# Fitting a nanobody to the helical face of YgiN

A histidine juts from a helical face of quinol monooxygenase YgiN, from Alphaproteobacteria, offering a ring that can both pack and form hydrogen bonds. Aspartates lie on either side of it.

Target sequence: MYAVCVKFEIAAGQMAAFLPLVRTNAAASVRDEVGCHRFDVLTDATKPGQVFLYELYDDCAAFDVHLTTPHFHVFDDATNAMIVGKHLDLWDTVTP

Starting nanobody: EVQLVESGGGLVQAGGSLRLSCVASGITHRPLGMAWYRQPPGNERDWVATIARTVTNYADSVKGRFTVSRDNAKNTLYLQMNSLEPEDTATYYCWDHFNRIWGQGTLVTVSS

Co-folded model of the target and the binder:
């Protein structure tokens, strides 16, 4: 399994607009990508303006497919101006 | 600092071809995903094509006519545009998803 961890910092006042968009992308990823097994959207009341994504794919090629999907591009285009920070962390081995 | 510079735009007759280039400078991390977008005059920006390492995908309106590719040694993203139509007239932008950076754009005008 290939894990993708994303931490977003969202611009002040943009969380209400951002969350439905990322949830739509998450649902479409699990529904429409055979190689996407999990796409969790995490928030925490003590971490305002932060959103964490936990994504599981078959392998790095399956994550590459995710990056080429129409639902990813809709999300990416709609949210670009809302994001003030993004950190991507990739893991090639997942031991349950 | 990462910068993207597009080139290769211009005026072309319908049915013609153009090849756009996007040169990346200041890369501190190899791009995992890069895309071409276009903005027709007076309209919203539309996705055109994406390349993620070796996987590519295209908007339905350009499939079979456009090809995205890259040369990692030159840090350059390409868009080969064939069988151009007047509706392909737009400013074309490259996009680096992970660095969240747009290029300045290159204008393509397709005349009938």
């Amino acid at each position: 399994m290939y894990a993708v961890c994303v931490k977003f910092e969202i611009a002040a006042g943009q969380m209400a607009a951002f969350l439905p968009l990322v949830r739509t992308n998450a649902a479409a990823s699990v529904r429409d990508e055979v190689g996407c097994h999990r796409f969790d959207v995490l928030t925490d009341a003590t971490k305002p303006g932060q959103v964490f994504l936990y994504e599981l794919y078959d392998d790095c090629a399956a994550f590459d497919v995710h990056l080429t999907t129409p639902h990813f591009h809709v999300f990416d285009d709609a949210t670009n101006a809302m994001i003030v920070g993004k950190h991507l962390d990739l893991w090639d081995t997942v031991t349950p | 600092e990462v910068q993207l510079v597009e080139s290769g735009g211009g005026l072309v007759q319908a049915g013609g071809s153009l090849r756009l280039s996007c040169v990346a400078s200041g890369i501190t991390h190899r791009p995992l995903g890069m895309a071409w977008y276009r903005q027709p005059p007076g309209n919203e920006r539309d996705w055109v094509a994406t390349i993620a390492r070796t996987v590519t995908n295209y908007a339905d309106s350009v499939k079979g006519r456009f090809t995205v590719s890259r040369d990692n040694a030159k840090n350059t993203l390409y868009l080969q545009m064939n069988s151009l139509e007047p509706e392909d007239t737009a400013t074309y932008y490259c996009w680096d998803h992970f660095n969240r950076i747009w290029g300045q754009g290159t204008l393509v005008t397709v005349s009938s």

All structures and binding effects here are computed, and none has been measured. Numbering runs sequentially along each chain and follows no antibody scheme.

That histidine, the target's His73, initially meets the binder's Trp47 and Thr50. The binder's CDR2 loop covers target residues Asp64 to Thr68, while CDR3 reaches Asp76, Asn80 and Lys86. Each variant makes substitutions in the running best nanobody and is compared with it.

## Thr55 and Asn100

Threonine in place of Val55, with asparagine in place of Arg100, is expected to reduce affinity. Valine rests against the target's Asp64, Val65 and Thr68, while arginine hydrogen-bonds to its Asn80 and Ile83 and lies along Lys86. The variant has no reliable pose, so neither substitution can be singled out, and both are dropped.

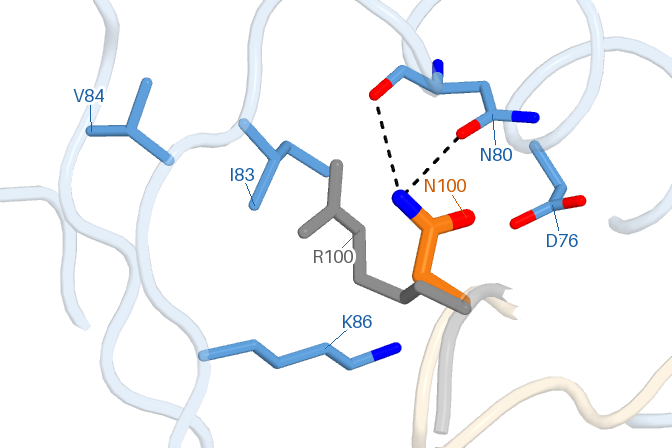
Asparagine (new, orange) in place of Arg100 (old, gray), with target residues including Asn80, Ile83 and Lys86 in blue. Dashes in these pictures mark polar contacts in a single prediction; the text follows the consensus of the predictions, so the two can differ.

## Asn52 and Phe57

Asparagine in place of Ala52 and phenylalanine in place of Asn57 are together predicted to destabilize the complex. Alanine sits against the target's Asp64 and Leu67, and Asn57 hydrogen-bonds to the target backbone at Thr68. Crowding or a lost bond could be responsible, but the new arrangement is uncertain.

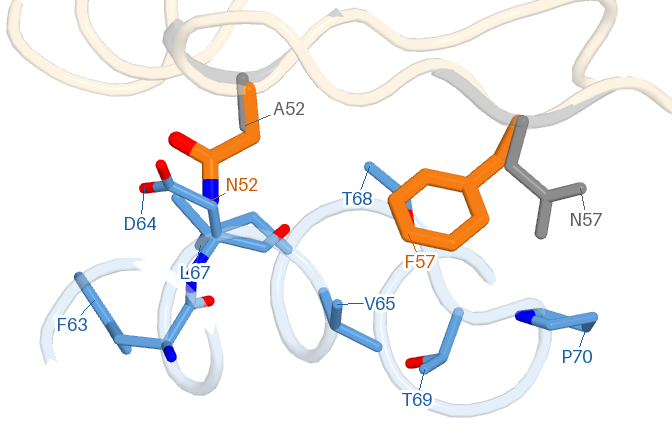
Asparagine in place of Ala52 and phenylalanine in place of Asn57, laid onto the earlier pose beside target Asp64, Leu67 and Thr68.

## Gly53

Glycine in place of Arg53 leaves predicted affinity about the same. Arginine's salt bridge to the target's Asp64 disappears, as does the binder's Val55 contact there. The binder's Arg30 takes over the bridge, which may compensate. The starting design remains the running best.

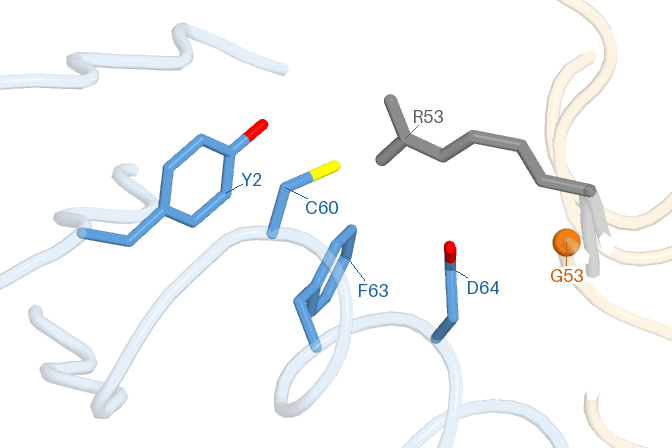
Glycine in place of Arg53, near target Phe63 and Asp64.

## Asp57

With aspartate in place of Asn57, affinity is expected to fall. Asparagine hydrogen-bonds to the target's Thr68 backbone, whereas aspartate cannot donate such a bond and brings negative charge to an acidic surface. Either could matter, though the variant cannot be placed with confidence. Asn57 stays.

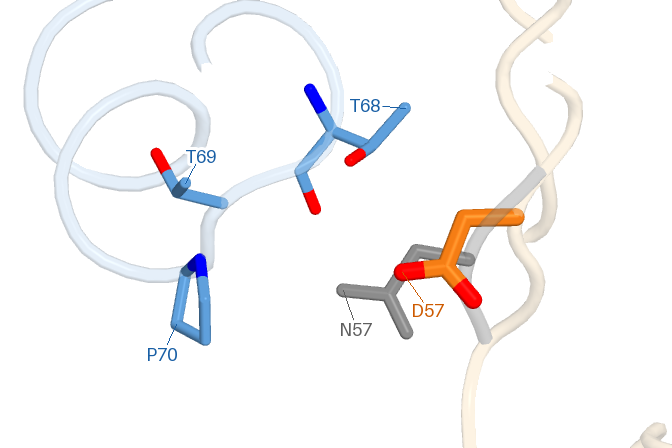
Aspartate in place of Asn57, beside target Thr68, Thr69 and Pro70.

## Arg95

Arginine in place of Trp95 is predicted to stabilize the complex. Tryptophan hydrogen-bonds to the target's Asp76 and leans on Asn80. Arginine instead forms a salt bridge with the former and a hydrogen bond with the latter, probably a better match for this polar, acidic patch.

Nearby, the binder's Tyr37 gains a hydrogen bond to target Asp77, and its Arg100 loses one to Asn80. Arg95 is carried forward.

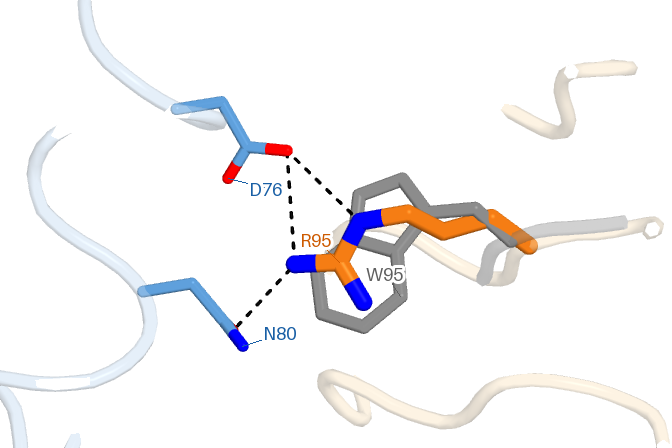
Arginine in place of Trp95, with target Asp76 and Asn80.

## Met55 and Thr57

Methionine in place of Val55, paired with threonine in place of Asn57, is expected to reduce affinity sharply. Both original residues touch the target's Thr68. Methionine may be too long, or threonine too short to reach the target backbone, but no dependable pose settles the question. Neither is kept.

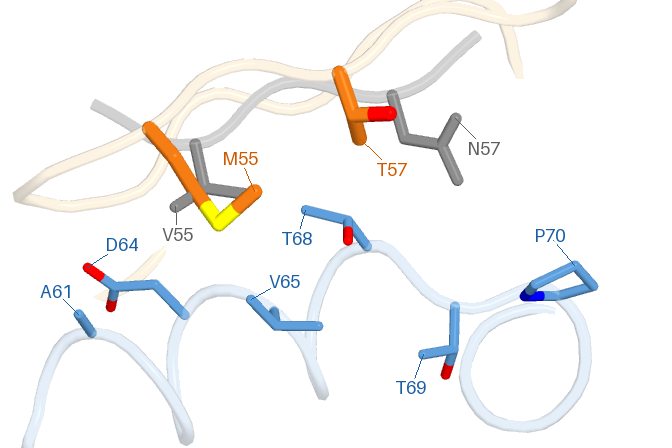
Methionine in place of Val55 and threonine in place of Asn57, around target Val65 and Thr68.

## Leu100

Leucine in place of Arg100 is expected to enhance affinity. It keeps the packing against the target's Ile83 and Lys86 while giving up a hydrogen bond to the Ile83 backbone. A smaller, uncharged side chain may sit more comfortably beside the positive lysine.

Elsewhere, the binder's Arg45 gains a salt bridge to target Asp77, and its Tyr37 meets His73 and shifts a hydrogen bond from Asp77 to Asp76. The binder's Arg95 and His97 lose hydrogen bonds to Asn80 and Asp76, respectively. Leu100 joins the running best.

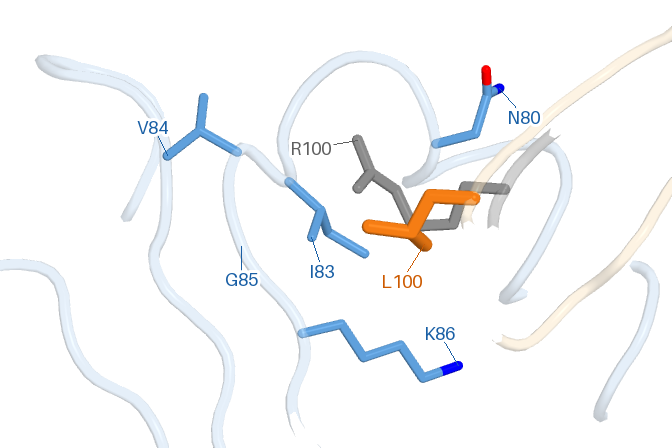
Leucine in place of Arg100, beside target Ile83 and Lys86.

## Tyr53 and Val98

Tyrosine in place of Arg53 and valine in place of Phe98 are predicted to destabilize the complex greatly. Phenylalanine spans the target's Phe63, Leu67, Lys86 and Leu88, a patch valine may be too small to cover. Losing the Arg53 salt bridge is tolerated with glycine, so suspicion falls on valine or on tyrosine's bulk. The pose is unresolved, and the pair is discarded.

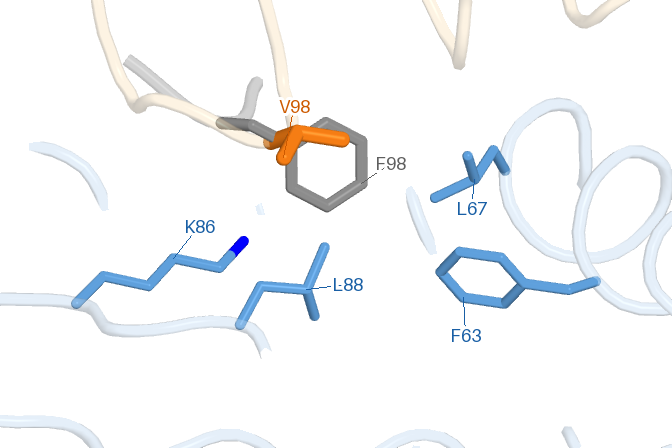
Valine in place of Phe98, among target Phe63, Leu67, Lys86 and Leu88.

## Pro35 and Gly53

Proline in place of Ala35, together with glycine in place of Arg53, is predicted to stabilize the complex. Alanine only grazes the target's His73, whereas proline's ring presses against it. The binder's Arg30 again takes over the bridge to Asp64, and its Arg95 gains contacts with Asp76 and Asn80, while its Ala52 and Val55 lose some packing.

Since glycine alone makes little difference in the starting design, proline is the likelier contributor, although the background has changed. Both are carried forward.

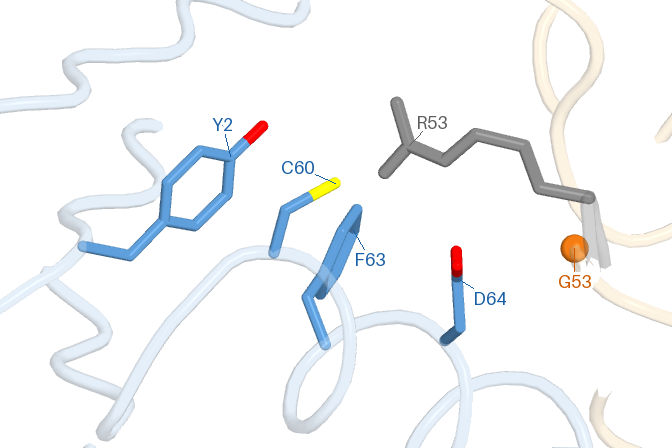
Glycine in place of Arg53, with target Cys60, Phe63 and Asp64.

## Glu33

Glutamate in place of Gly33 brings a large drop in expected affinity. Glycine scarcely reaches the target's Leu67, while glutamate puts a negative charge close to its Asp64, so repulsion is a likely cause. The binder's Arg95 also loses its packing against Asp76. Gly33 stays.

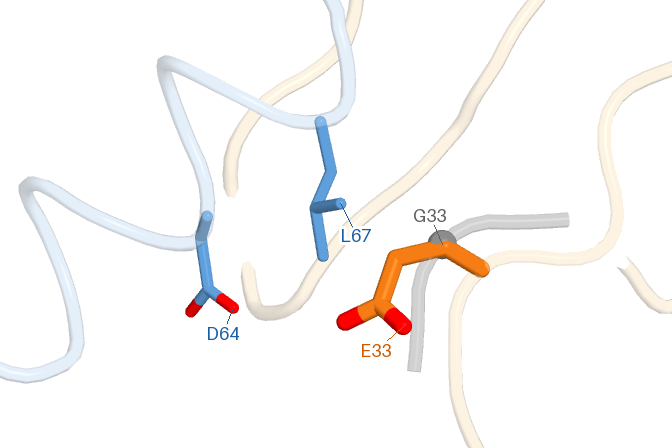
Glutamate in place of Gly33, near target Asp64 and Leu67.

## Phe100

Phenylalanine in place of Leu100 is predicted to destabilize the complex severely. Both touch the target's Ile83 and Lys86, but the binder loses its Arg45 salt bridge to Asp77 and its His97 backbone hydrogen bond to Lys86. The bulky ring may push the binder out of position, and leucine is retained.

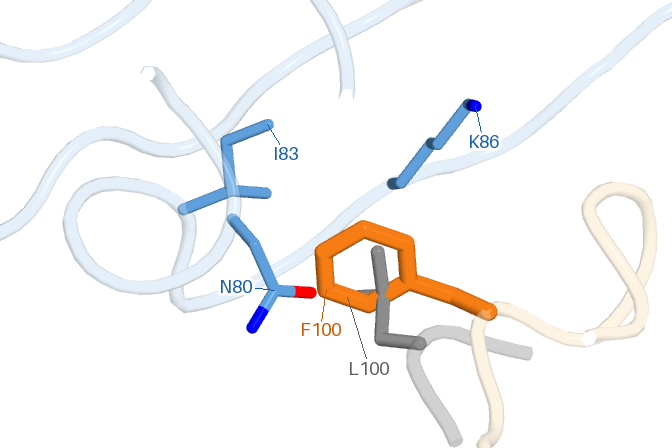
Phenylalanine in place of Leu100, beside target Asn80, Ile83 and Lys86.

## Leu50

Leucine in place of Thr50 is expected to reduce affinity greatly. Threonine nestles against the target's Thr68 and His73 and hydrogen-bonds to the histidine. Leucine is larger and lacks a hydroxyl, a plausible mismatch, although no trustworthy pose emerges. The running best is unchanged.

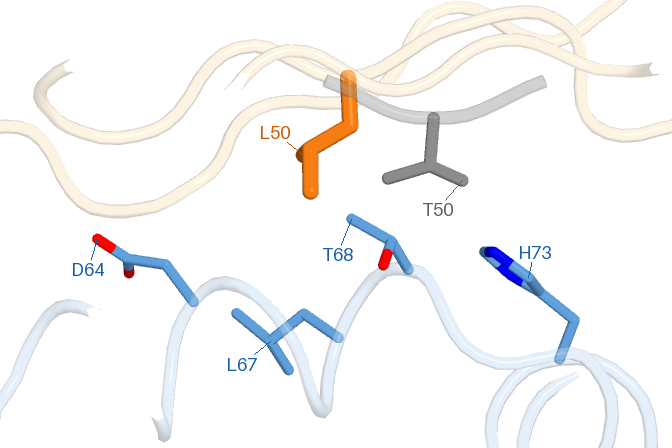
Leucine in place of Thr50, with target Thr68 and His73.

## Thr97 and Tyr98

Threonine in place of His97 and tyrosine in place of Phe98 are together expected to enhance affinity. Before and after, binder position 97 touches the target's Phe72 and hydrogen-bonds through its own backbone to Lys86, while position 98 rests on target Leu88. These unchanged contacts do not explain the gain or show which substitution supplies it. Both enter the running best.

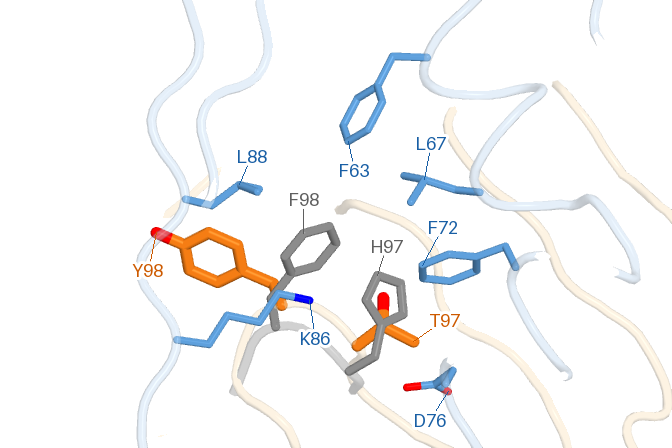
Threonine in place of His97 and tyrosine in place of Phe98, near target Phe72, Lys86 and Leu88.

## Pro55 and Lys95

With proline in place of Val55 and lysine in place of Arg95, the complex is predicted to be far less stable. Lysine reproduces arginine's contacts with the target's Asp76 and Asn80, and proline keeps valine's while adding target Asp64. The binder's Tyr37 loses its packing against His73, but that hardly explains so large an effect. Neither substitution is adopted.

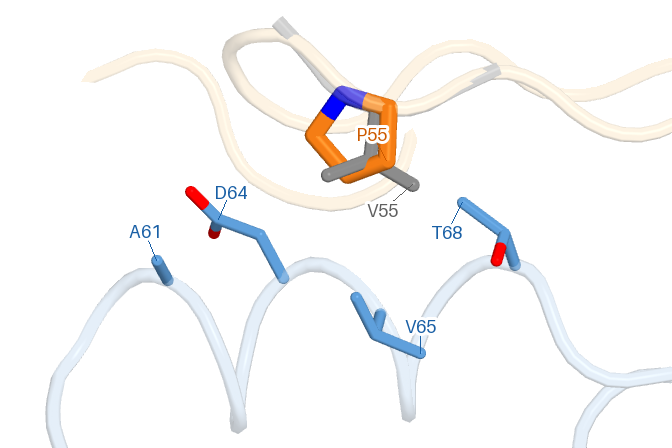
Proline in place of Val55, beside target Asp64, Val65 and Thr68.

## Ile50

Isoleucine in place of Thr50 is expected to reduce affinity sharply. It still touches the target's Thr68 but loses both packing and hydrogen bonding with His73. The binder's Pro35 and Tyr37 also lose contacts with that histidine, and its Leu32 leaves target Leu67. As with leucine, this suggests a need for something small and polar, and Thr50 stays.

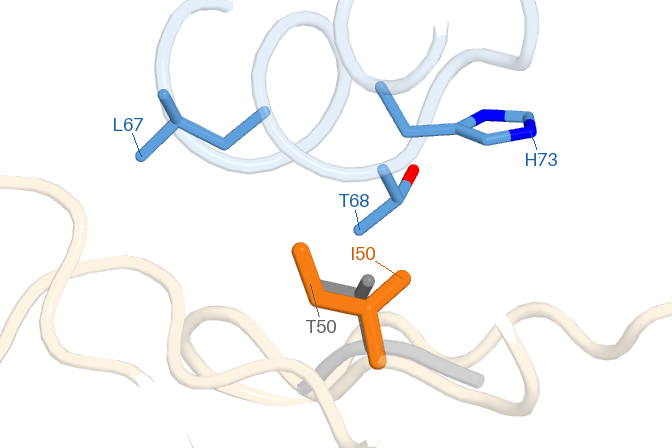
Isoleucine in place of Thr50, with target Leu67, Thr68 and His73.

## Asn100

Asparagine in place of Leu100 has little effect on the predicted stability of the complex. It trades packing against the target's Ile83 and Lys86 for a hydrogen bond to the Asn80 backbone. The binder's Arg95 now touches Asn80 without bonding, and its Leu32 parts from Leu67.

Leucine stays, but hydrophobicity seems optional here. The result also hints that Thr55 is the liability in the first variant, though the backgrounds differ.

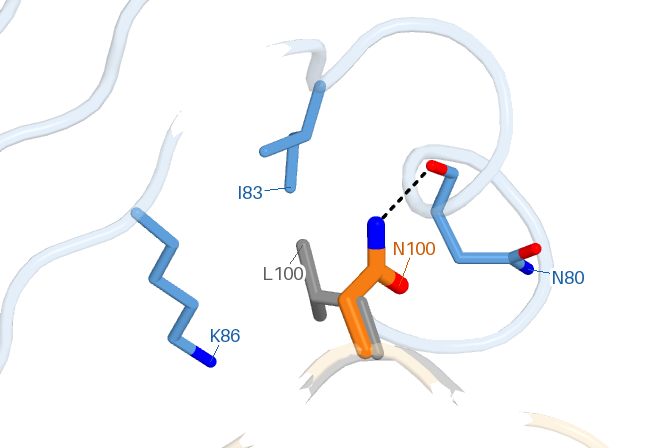
Asparagine in place of Leu100, near target Asn80, Ile83 and Lys86.

## The resulting design

The overall best carries Pro35, Gly53, Arg95, Thr97, Tyr98 and Leu100, and is predicted to form a far more stable complex than the starting nanobody.

Final sequence: EVQLVESGGGLVQAGGSLRLSCVASGITHRPLGMPWYRQPPGNERDWVATIAGTVTNYADSVKGRFTVSRDNAKNTLYLQMNSLEPEDTATYYCRDTYNLIWGQGTLVTVSS

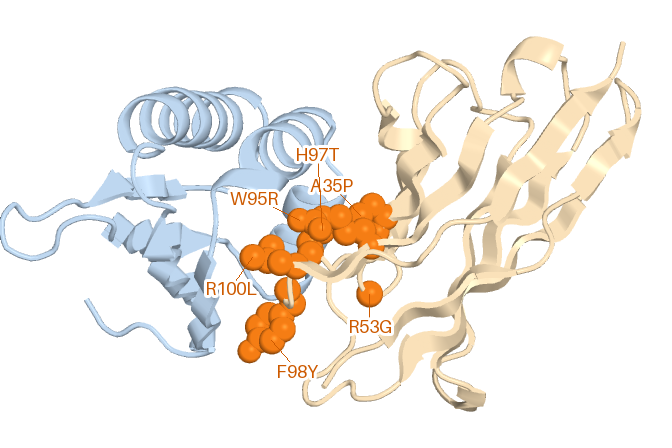
The final complex, with the target pale blue, the binder pale orange and side chains that differ from the start as orange spheres.

## What this target wants from a binder

The predictions favor surrounding the target's His73 with the rings of binder Pro35, Tyr37 and Trp47, plus a small hydrogen-bonding threonine at position 50. Beside the target's Thr68, they favor keeping compact Val55 and the amide of Asn57, although Val55 is never changed alone.

The target's aspartates are best met by positive partners: binder Arg95 for Asp76, Arg45 for Asp77 and Arg30 for Asp64. Near the target's Lys86 and Leu88, the preferred binder pairs Thr97 with aromatic Tyr98 and has a medium-sized, uncharged residue such as leucine or asparagine at position 100.

The predictions disfavor acidic side chains at binder positions 33 and 57, larger hydrophobic ones at 50, and a bulky ring at 100.